# Designing an antibody Fv against SdhE

The target is the FAD assembly factor SdhE from Gammaproteobacteria.

Target sequence: MSADADAELRRLRWRCRRGMRELDQLLLRYLDRCWAAADDAERSVFLRLLDSEDDRLWRWFMGREAPQDAQLAGLVARVLDLPP

Starting Fv, numbered sequentially along each chain: VH: EVQLVESGAEVKKPGSSVKVSCKASGGTFDDYSFSWVRQAPGQGLEWMGGIIIDYGTTNYAQKFQGRVTITADRSTSTVYMELSGLRSEDTAVYYCARGEPLGLLELFELWGRGTLVTVSS VL: QSVLTQPPSASGTPGQRVTISCSGSSSNVEALLFYWYQQLPGTAPKLLIYRSSFRHSGVPDRFSGSKSGTSASLAISGLRSEDEADYYCATLNILTLIWVFGGGTKLTVL

Co-folded model of the target and the binder:
């Protein structure tokens, strides 16, 4: 693994830490299991997900509010399908 | 003990409305979401709509939009479903179902026994 | 409008493995979470599988769920006579927050 890839993963791991146990676990589960194999399009959607406000992310993952577009909705569903 | 107790069977005329209640016991009512699912005799399950109690947010299947209204009374821990413009094809057993707040992902884990609504033509 | 397609019937003999399929329509399929319910005659449905592969509390491990592409599957291994029931898949669409049930599969144990 290159030094640039290592640095990117450390920055992403920091961005996944939102201060809510359940939310952090969902985001880190994706990063740990899916990021390395994800294509550029999916990675771009995950970066948009991480840019979202914590309250909105939590409402999406609880199914209380729909994400604003199909790409974010698909990624939220993919994260929710991941076994613990 | 957690239960969903629905109101009793009803016989209705075409063109009228029906309002079915679902009283929840156990747990904190405001933490939950509830849905209504119906099943016509010999047919499959059909989701009608749901409500998230603490937000007051409702969502309805397109087929029932404009005919169904789901409400809740927090003081009695009761969810209601009202269906208007009844037709014979609305004859069905009407179930209420509950999940946890995070359990919109486990929605329909707890079901009432169902209420038969018969629309005589 | 979203449609979930299931075979209307399935059958097996005791001890066999049976698989029931569930296919969504093409529109926004990647945003779907899949669920499976068992309905015994004269009773309300009972949750078996949520979010495609998670087994609900108290459900025997011979029931398993999976998702592949636009489809979900329920597998029942070690089939028993008490497994004779109607089985429904359902989806929650994360983009719309709409639930849809499949038409159901009548499982007969011969």

Nothing here is measured in a lab: every structure, and every verdict on a substitution, comes from computer prediction.

## The light-chain loops and CDR-H3

What does L to I at VL position 95, in CDR-L3, do to the starting design?

Result: Predicted binding is much weaker. L95 rests against target D69, A70 and A73, whereas the I95 design cannot be placed on the target with confidence. Isoleucine is similarly hydrophobic but branches closer to the backbone, so shape probably matters here.

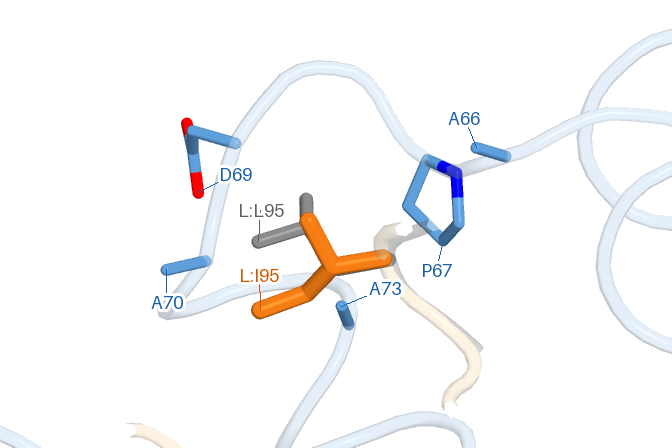
L to I at VL position 95 beside target D69, A70 and A73, with the old side chain gray, the new one orange and target residues blue. These views use one predicted model apiece and draw its polar contacts as dashes; the text counts only contacts that most of the models share.

How does L to F at VH position 104, in CDR-H3, fare?

Result: The design is a poorer predicted binder. L104 only grazes target M62, while F104 forms a backbone-to-backbone hydrogen bond with target G63. That bond needs no aromatic ring, and the contacts do not explain the decline.

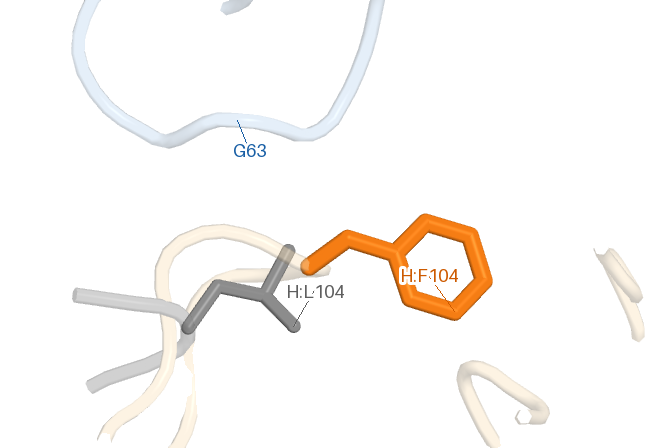
L to F at VH position 104 near target G63, with the old binder laid onto the new pose.

What follows from L to N at VL position 33, in CDR-L1?

Result: The substitution is predicted to weaken binding greatly. L33 lies against A77 and L80 on a target helix, and with asparagine no reliable complex emerges. Those nonpolar side chains offer an amide no hydrogen-bond partner, a plausible reason for the loss.

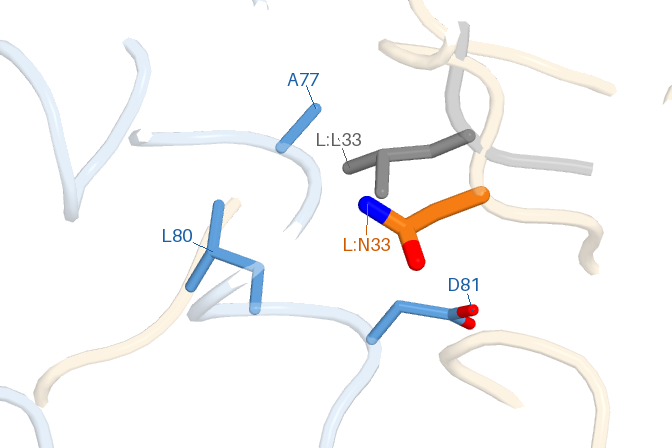
L to N at VL position 33, with target A77, L80 and D81.

What if VL takes both S to N at position 52, in CDR-L2, and I to K at position 94, in CDR-L3?

Result: Predicted binding is far weaker, and the binding mode becomes uncertain. In the current lead, S52 hydrogen-bonds to target D81 and I94 nestles among target P67, A73, V76 and A77. Burying lysine's charge there would probably be costly, but asparagine could also disturb the hydrogen bond, so neither can be singled out.

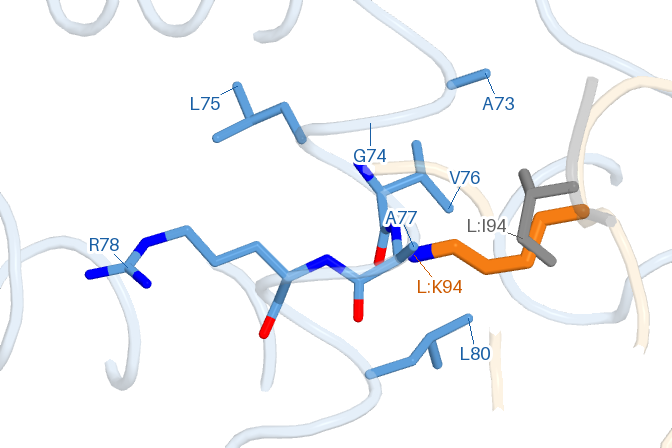
I to K at VL position 94 near target A73, V76 and A77, with the variant laid onto the earlier design's pose.

And I to L at VL position 94, on its own?

Result: Predicted binding is essentially unchanged. L94 keeps the contacts with target V76 and A77 but gives up those with P67 and A73. Either aliphatic isomer seems adequate for this hydrophobic patch. The starting design remains the current lead.

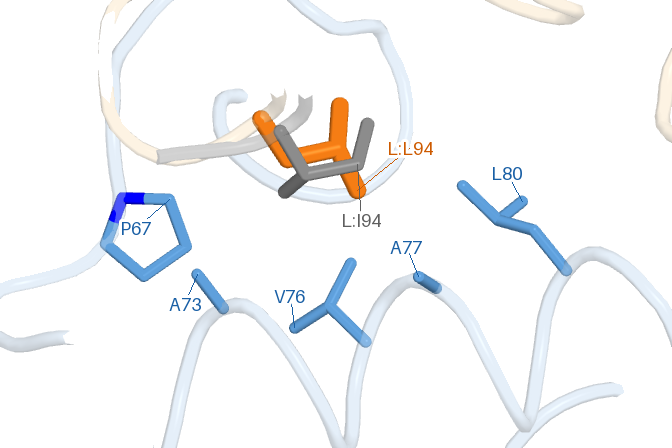
I to L at VL position 94, with target P67, A73, V76, A77 and L80.

## The heavy-chain loops, CDR-L1 and CDR-L3

Does D to A at VH position 31, in CDR-H1, make a difference?

Result: The design is about as good a predicted binder as the current lead, and the substitution is not kept. Both residues merely brush target R64, which suggests that the acidic side chain contributes little in this pose.

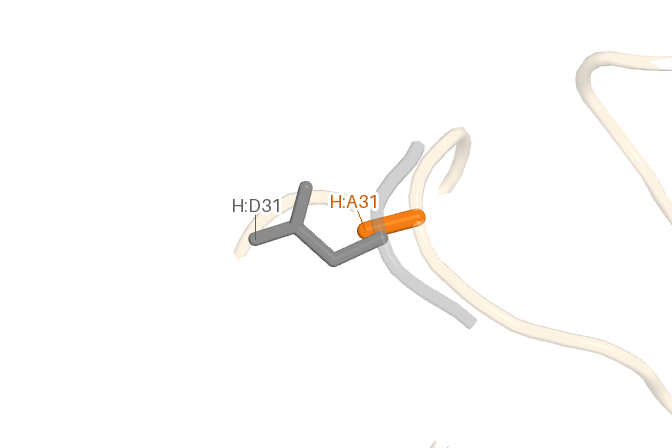
D to A at VH position 31, with no target residue close enough to be drawn.

In VL, what comes of L to P at position 95 together with L to Y at position 97?

Result: The pair is predicted to impair binding severely, leaving no trustworthy pose. L95 normally covers target D69, A70 and A73, and L97 lies along the target loop at G63, E65 and A66. Proline may distort CDR-L3 and tyrosine may crowd that loop, but their effects are not separated.

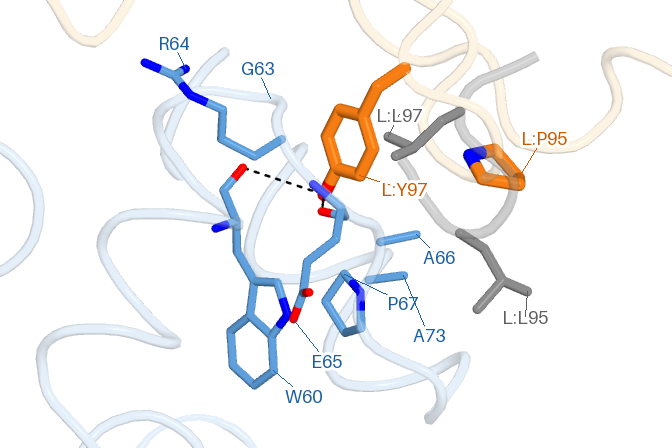
L to P at VL position 95 and L to Y at VL position 97, with target G63, E65, A66, P67 and A73.

How about L to G at VH position 102, in CDR-H3, with L to F at VL position 33?

Result: This is a much poorer predicted binder, with no dependable placement on the target. VH L102 has only a glancing contact with target M62, while VL L33 sits against target A77 and L80. The ring may be too bulky for that helix face, or glycine may loosen CDR-H3.

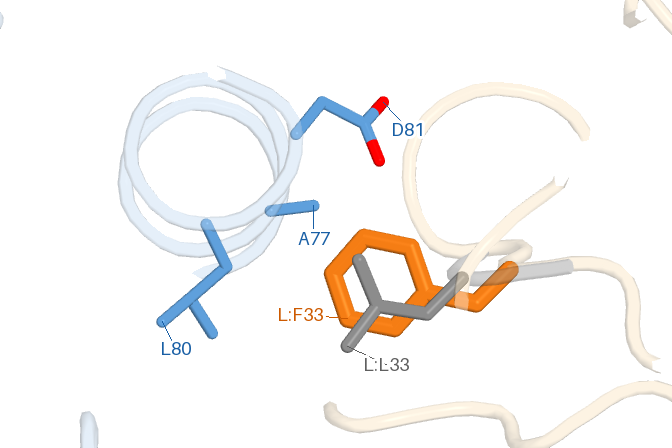
L to F at VL position 33, with target A77, L80 and D81.

What is the effect of D to E at VH position 54, in CDR-H2?

Result: Predicted binding is stronger, and this design becomes the current lead. D54 forms a salt bridge with target R64, yet E54 holds no consistent target contact in this model. Glutamate keeps the negative charge and adds reach, but the contacts do not account for the gain.

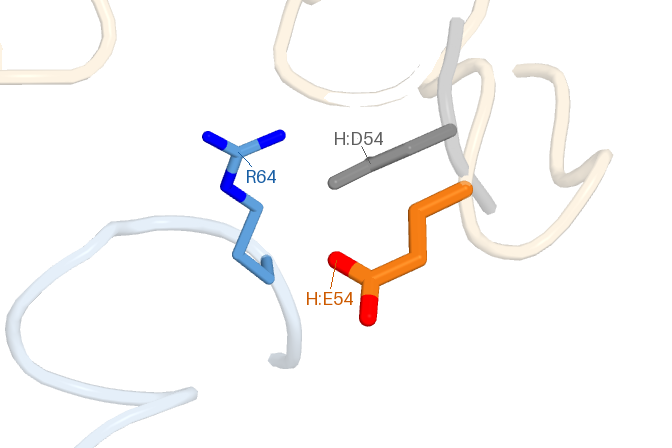
D to E at VH position 54, with target R64.

## Along CDR-H3

With VH E54 in place, what does L to N at VH position 105 do?

Result: It is predicted to weaken binding. L105 touches target M62 and L80, while N105 makes no lasting contact. VH L104 picks up target G63, but VL L97 loses it, and VL F54 loses target L82. A polar amide is probably a poor substitute between methionine and leucine.

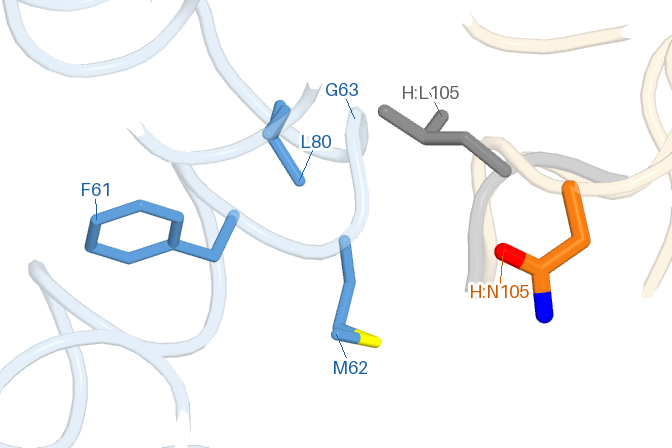
L to N at VH position 105, with target F61, M62, G63 and L80.

What happens when VH carries L to I at position 102 and L to E at position 105?

Result: Predicted binding is far weaker, and no convincing complex forms in the model. L102 has no regular target contact in the current lead, whereas L105 meets target M62 and L80. A carboxylate on that nonpolar surface is the likelier problem, though it is not tested alone.

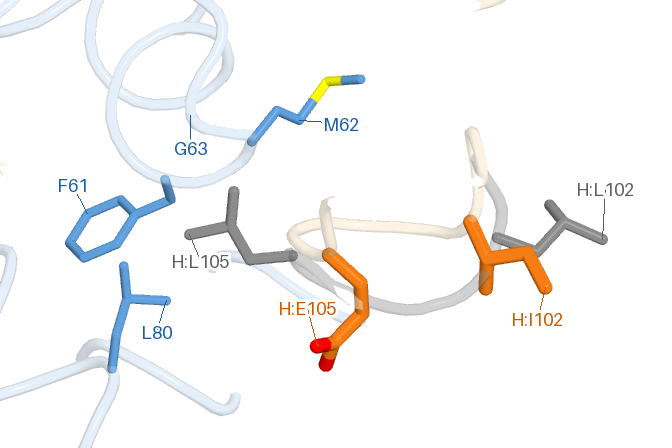
L to I at VH position 102 and L to E at VH position 105, with target F61, M62, G63 and L80.

What if L to I at VH position 102 is instead paired with L to V at VH position 104?

Result: The combination is predicted to impair binding. In the current lead, L104 reaches target L26, M62 and L80, but V104 only skims M62. I102 adds faint contacts with target M62 and R64. Valine may be too short for this hydrophobic surface, although I102 could share responsibility.

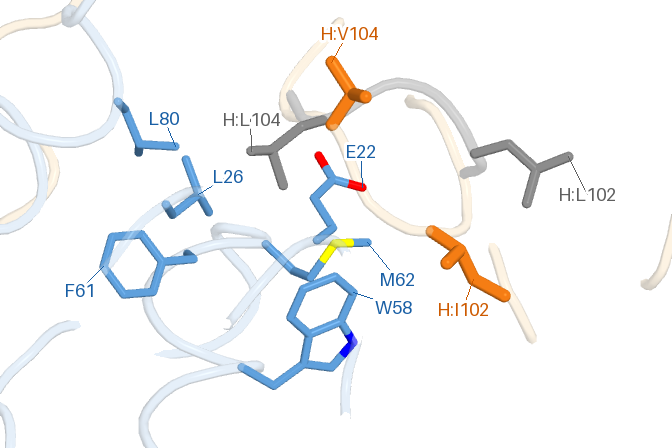
L to I at VH position 102 and L to V at VH position 104, with target L26, M62 and L80.

## CDR-L2, CDR-L3 and their heavy-chain partners

How does S to A at VL position 53, in CDR-L2, compare with the current lead?

Result: It gives a poorer predicted binder. S53 lightly touches target D81, P83 and P84, and A53 has no persistent contact. The hydroxyl may suit the polar surroundings of D81, but such faint contacts are only a tentative explanation.

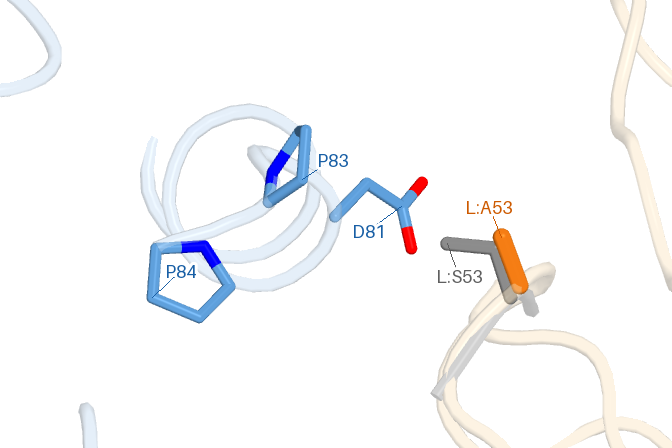
S to A at VL position 53, with target D81, P83 and P84.

What about L to F at VL position 97?

Result: Predicted binding is weaker. F97 keeps leucine's contacts with target G63, E65 and A66 and adds R64, while VH L102 gains target M62. However, VH D31 loses a backbone hydrogen bond to R64, VH I52 loses its contact with R64, and VH Y55 comes off target R59. The larger ring appears to gain local contact at the heavy chain's expense.

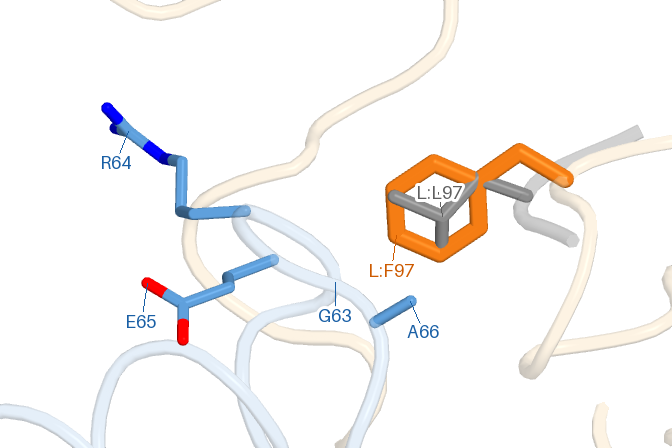
L to F at VL position 97, with target G63, R64, E65 and A66.

Where does I to F at VL position 94 lead?

Result: The design is a far poorer predicted binder. I94 contacts target P67, A73, V76 and A77; F94 retains only V76 and reaches L80. Leucine also gives up P67 and A73, without penalty, so the ring's bulk or the loss of A77 is a more plausible cause.

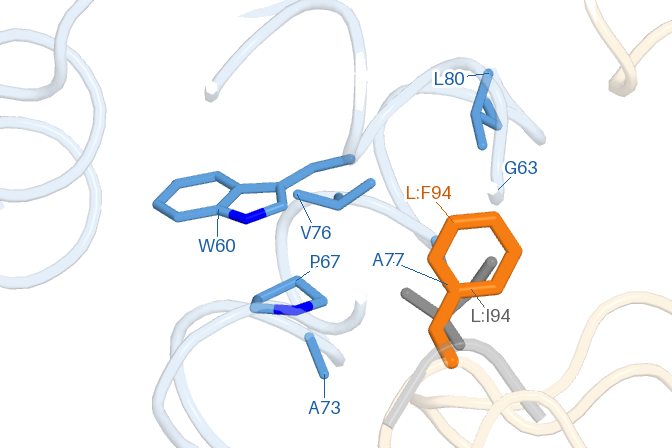
I to F at VL position 94, with target P67, A73, V76, A77 and L80.

What results from G to R at VH position 99, in CDR-H3, with I to L at VL position 94?

Result: The pair is predicted to improve binding, and both substitutions pass into the current lead. VL L94 again holds target V76 and A77 while releasing P67 and A73. Neither G99 nor R99 steadily touches the target, but nearby VH P101 gains target M62 and VH L104 gains target E22 and F61. Meanwhile VH L105 leaves M62, and VL L97 leaves target G63 and A66.

Since L94 alone is neutral in the starting design, R99 may help indirectly by reshaping CDR-H3. It is never tested separately, so the gain belongs to the pair.

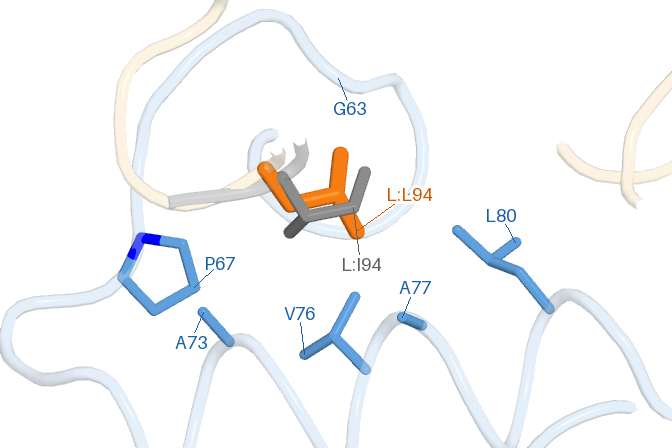
I to L at VL position 94, with target P67, A73, V76 and A77.

How do E to F at VH position 54 and L to G at VL position 94 fare together?

Result: Predicted binding is much weaker. In the current lead, VH E54 does form a salt bridge with target R64, which F54 only grazes. VL G94 trades leucine's hold on target V76 and A77 for slight contacts with A66, P67 and A73. A new salt bridge from VH D31 to R64 and renewed contact between VL L97 and A66 do not compensate. Losing the charge, the hydrophobic side chain or both could be responsible.

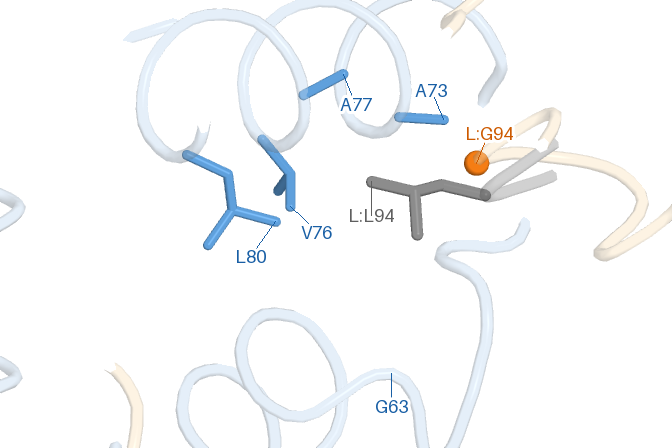
L to G at VL position 94, with target A73, V76, A77 and L80.

## The assembled interface

The best design carries D to E at VH position 54, G to R at VH position 99 and I to L at VL position 94. It is a far better predicted binder than the starting design, with a confidently modelled interface.

Its sequence: VH: EVQLVESGAEVKKPGSSVKVSCKASGGTFDDYSFSWVRQAPGQGLEWMGGIIIEYGTTNYAQKFQGRVTITADRSTSTVYMELSGLRSEDTAVYYCARREPLGLLELFELWGRGTLVTVSS VL: QSVLTQPPSASGTPGQRVTISCSGSSSNVEALLFYWYQQLPGTAPKLLIYRSSFRHSGVPDRFSGSKSGTSASLAISGLRSEDEADYYCATLNLLTLIWVFGGGTKLTVL

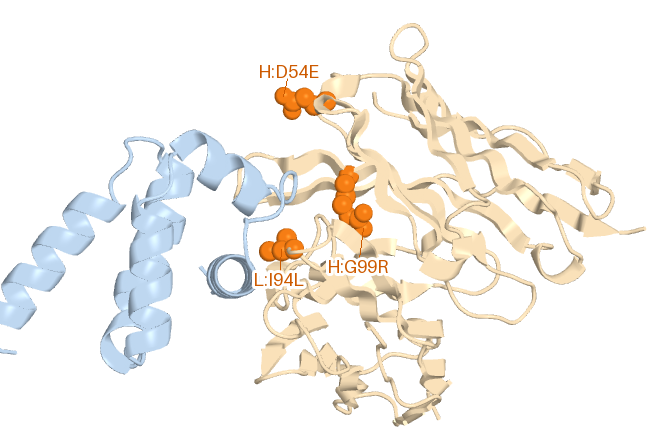
The whole final complex, with the target pale blue, the binder pale orange and side chains that differ from the start as orange spheres.

## What SdhE wants from a binder

Against the target helix spanning A70 to L80, the predictions favor medium-sized aliphatic side chains: leucine at VL 33 and 95, and leucine or isoleucine at VL 94. Toward the target's C-terminus, the model pairs VL S52 and K67 with D81, VL R51 with the L80 backbone, and VL F54 with L82, P83 and P84, though none of these binder residues is varied alone. Serine is preferred to alanine at VL 53.

Around target R64, the predictions favor glutamate at VH 54, with VH I52 and Y55 alongside and leucine rather than phenylalanine at VL 97. In CDR-H3 they favor leucines at VH 104 and 105, in the best design accompanied by VH R99. There, L104 covers target E22, L23, L26, W58, F61 and M62, and L105 meets E22 and L26.

The predictions argue against polar or charged side chains on these hydrophobic patches, aromatic rings at VL 94, VL 97 or VH 104, and even isoleucine at VL 95. This target appears to reward a close fit more than added bulk.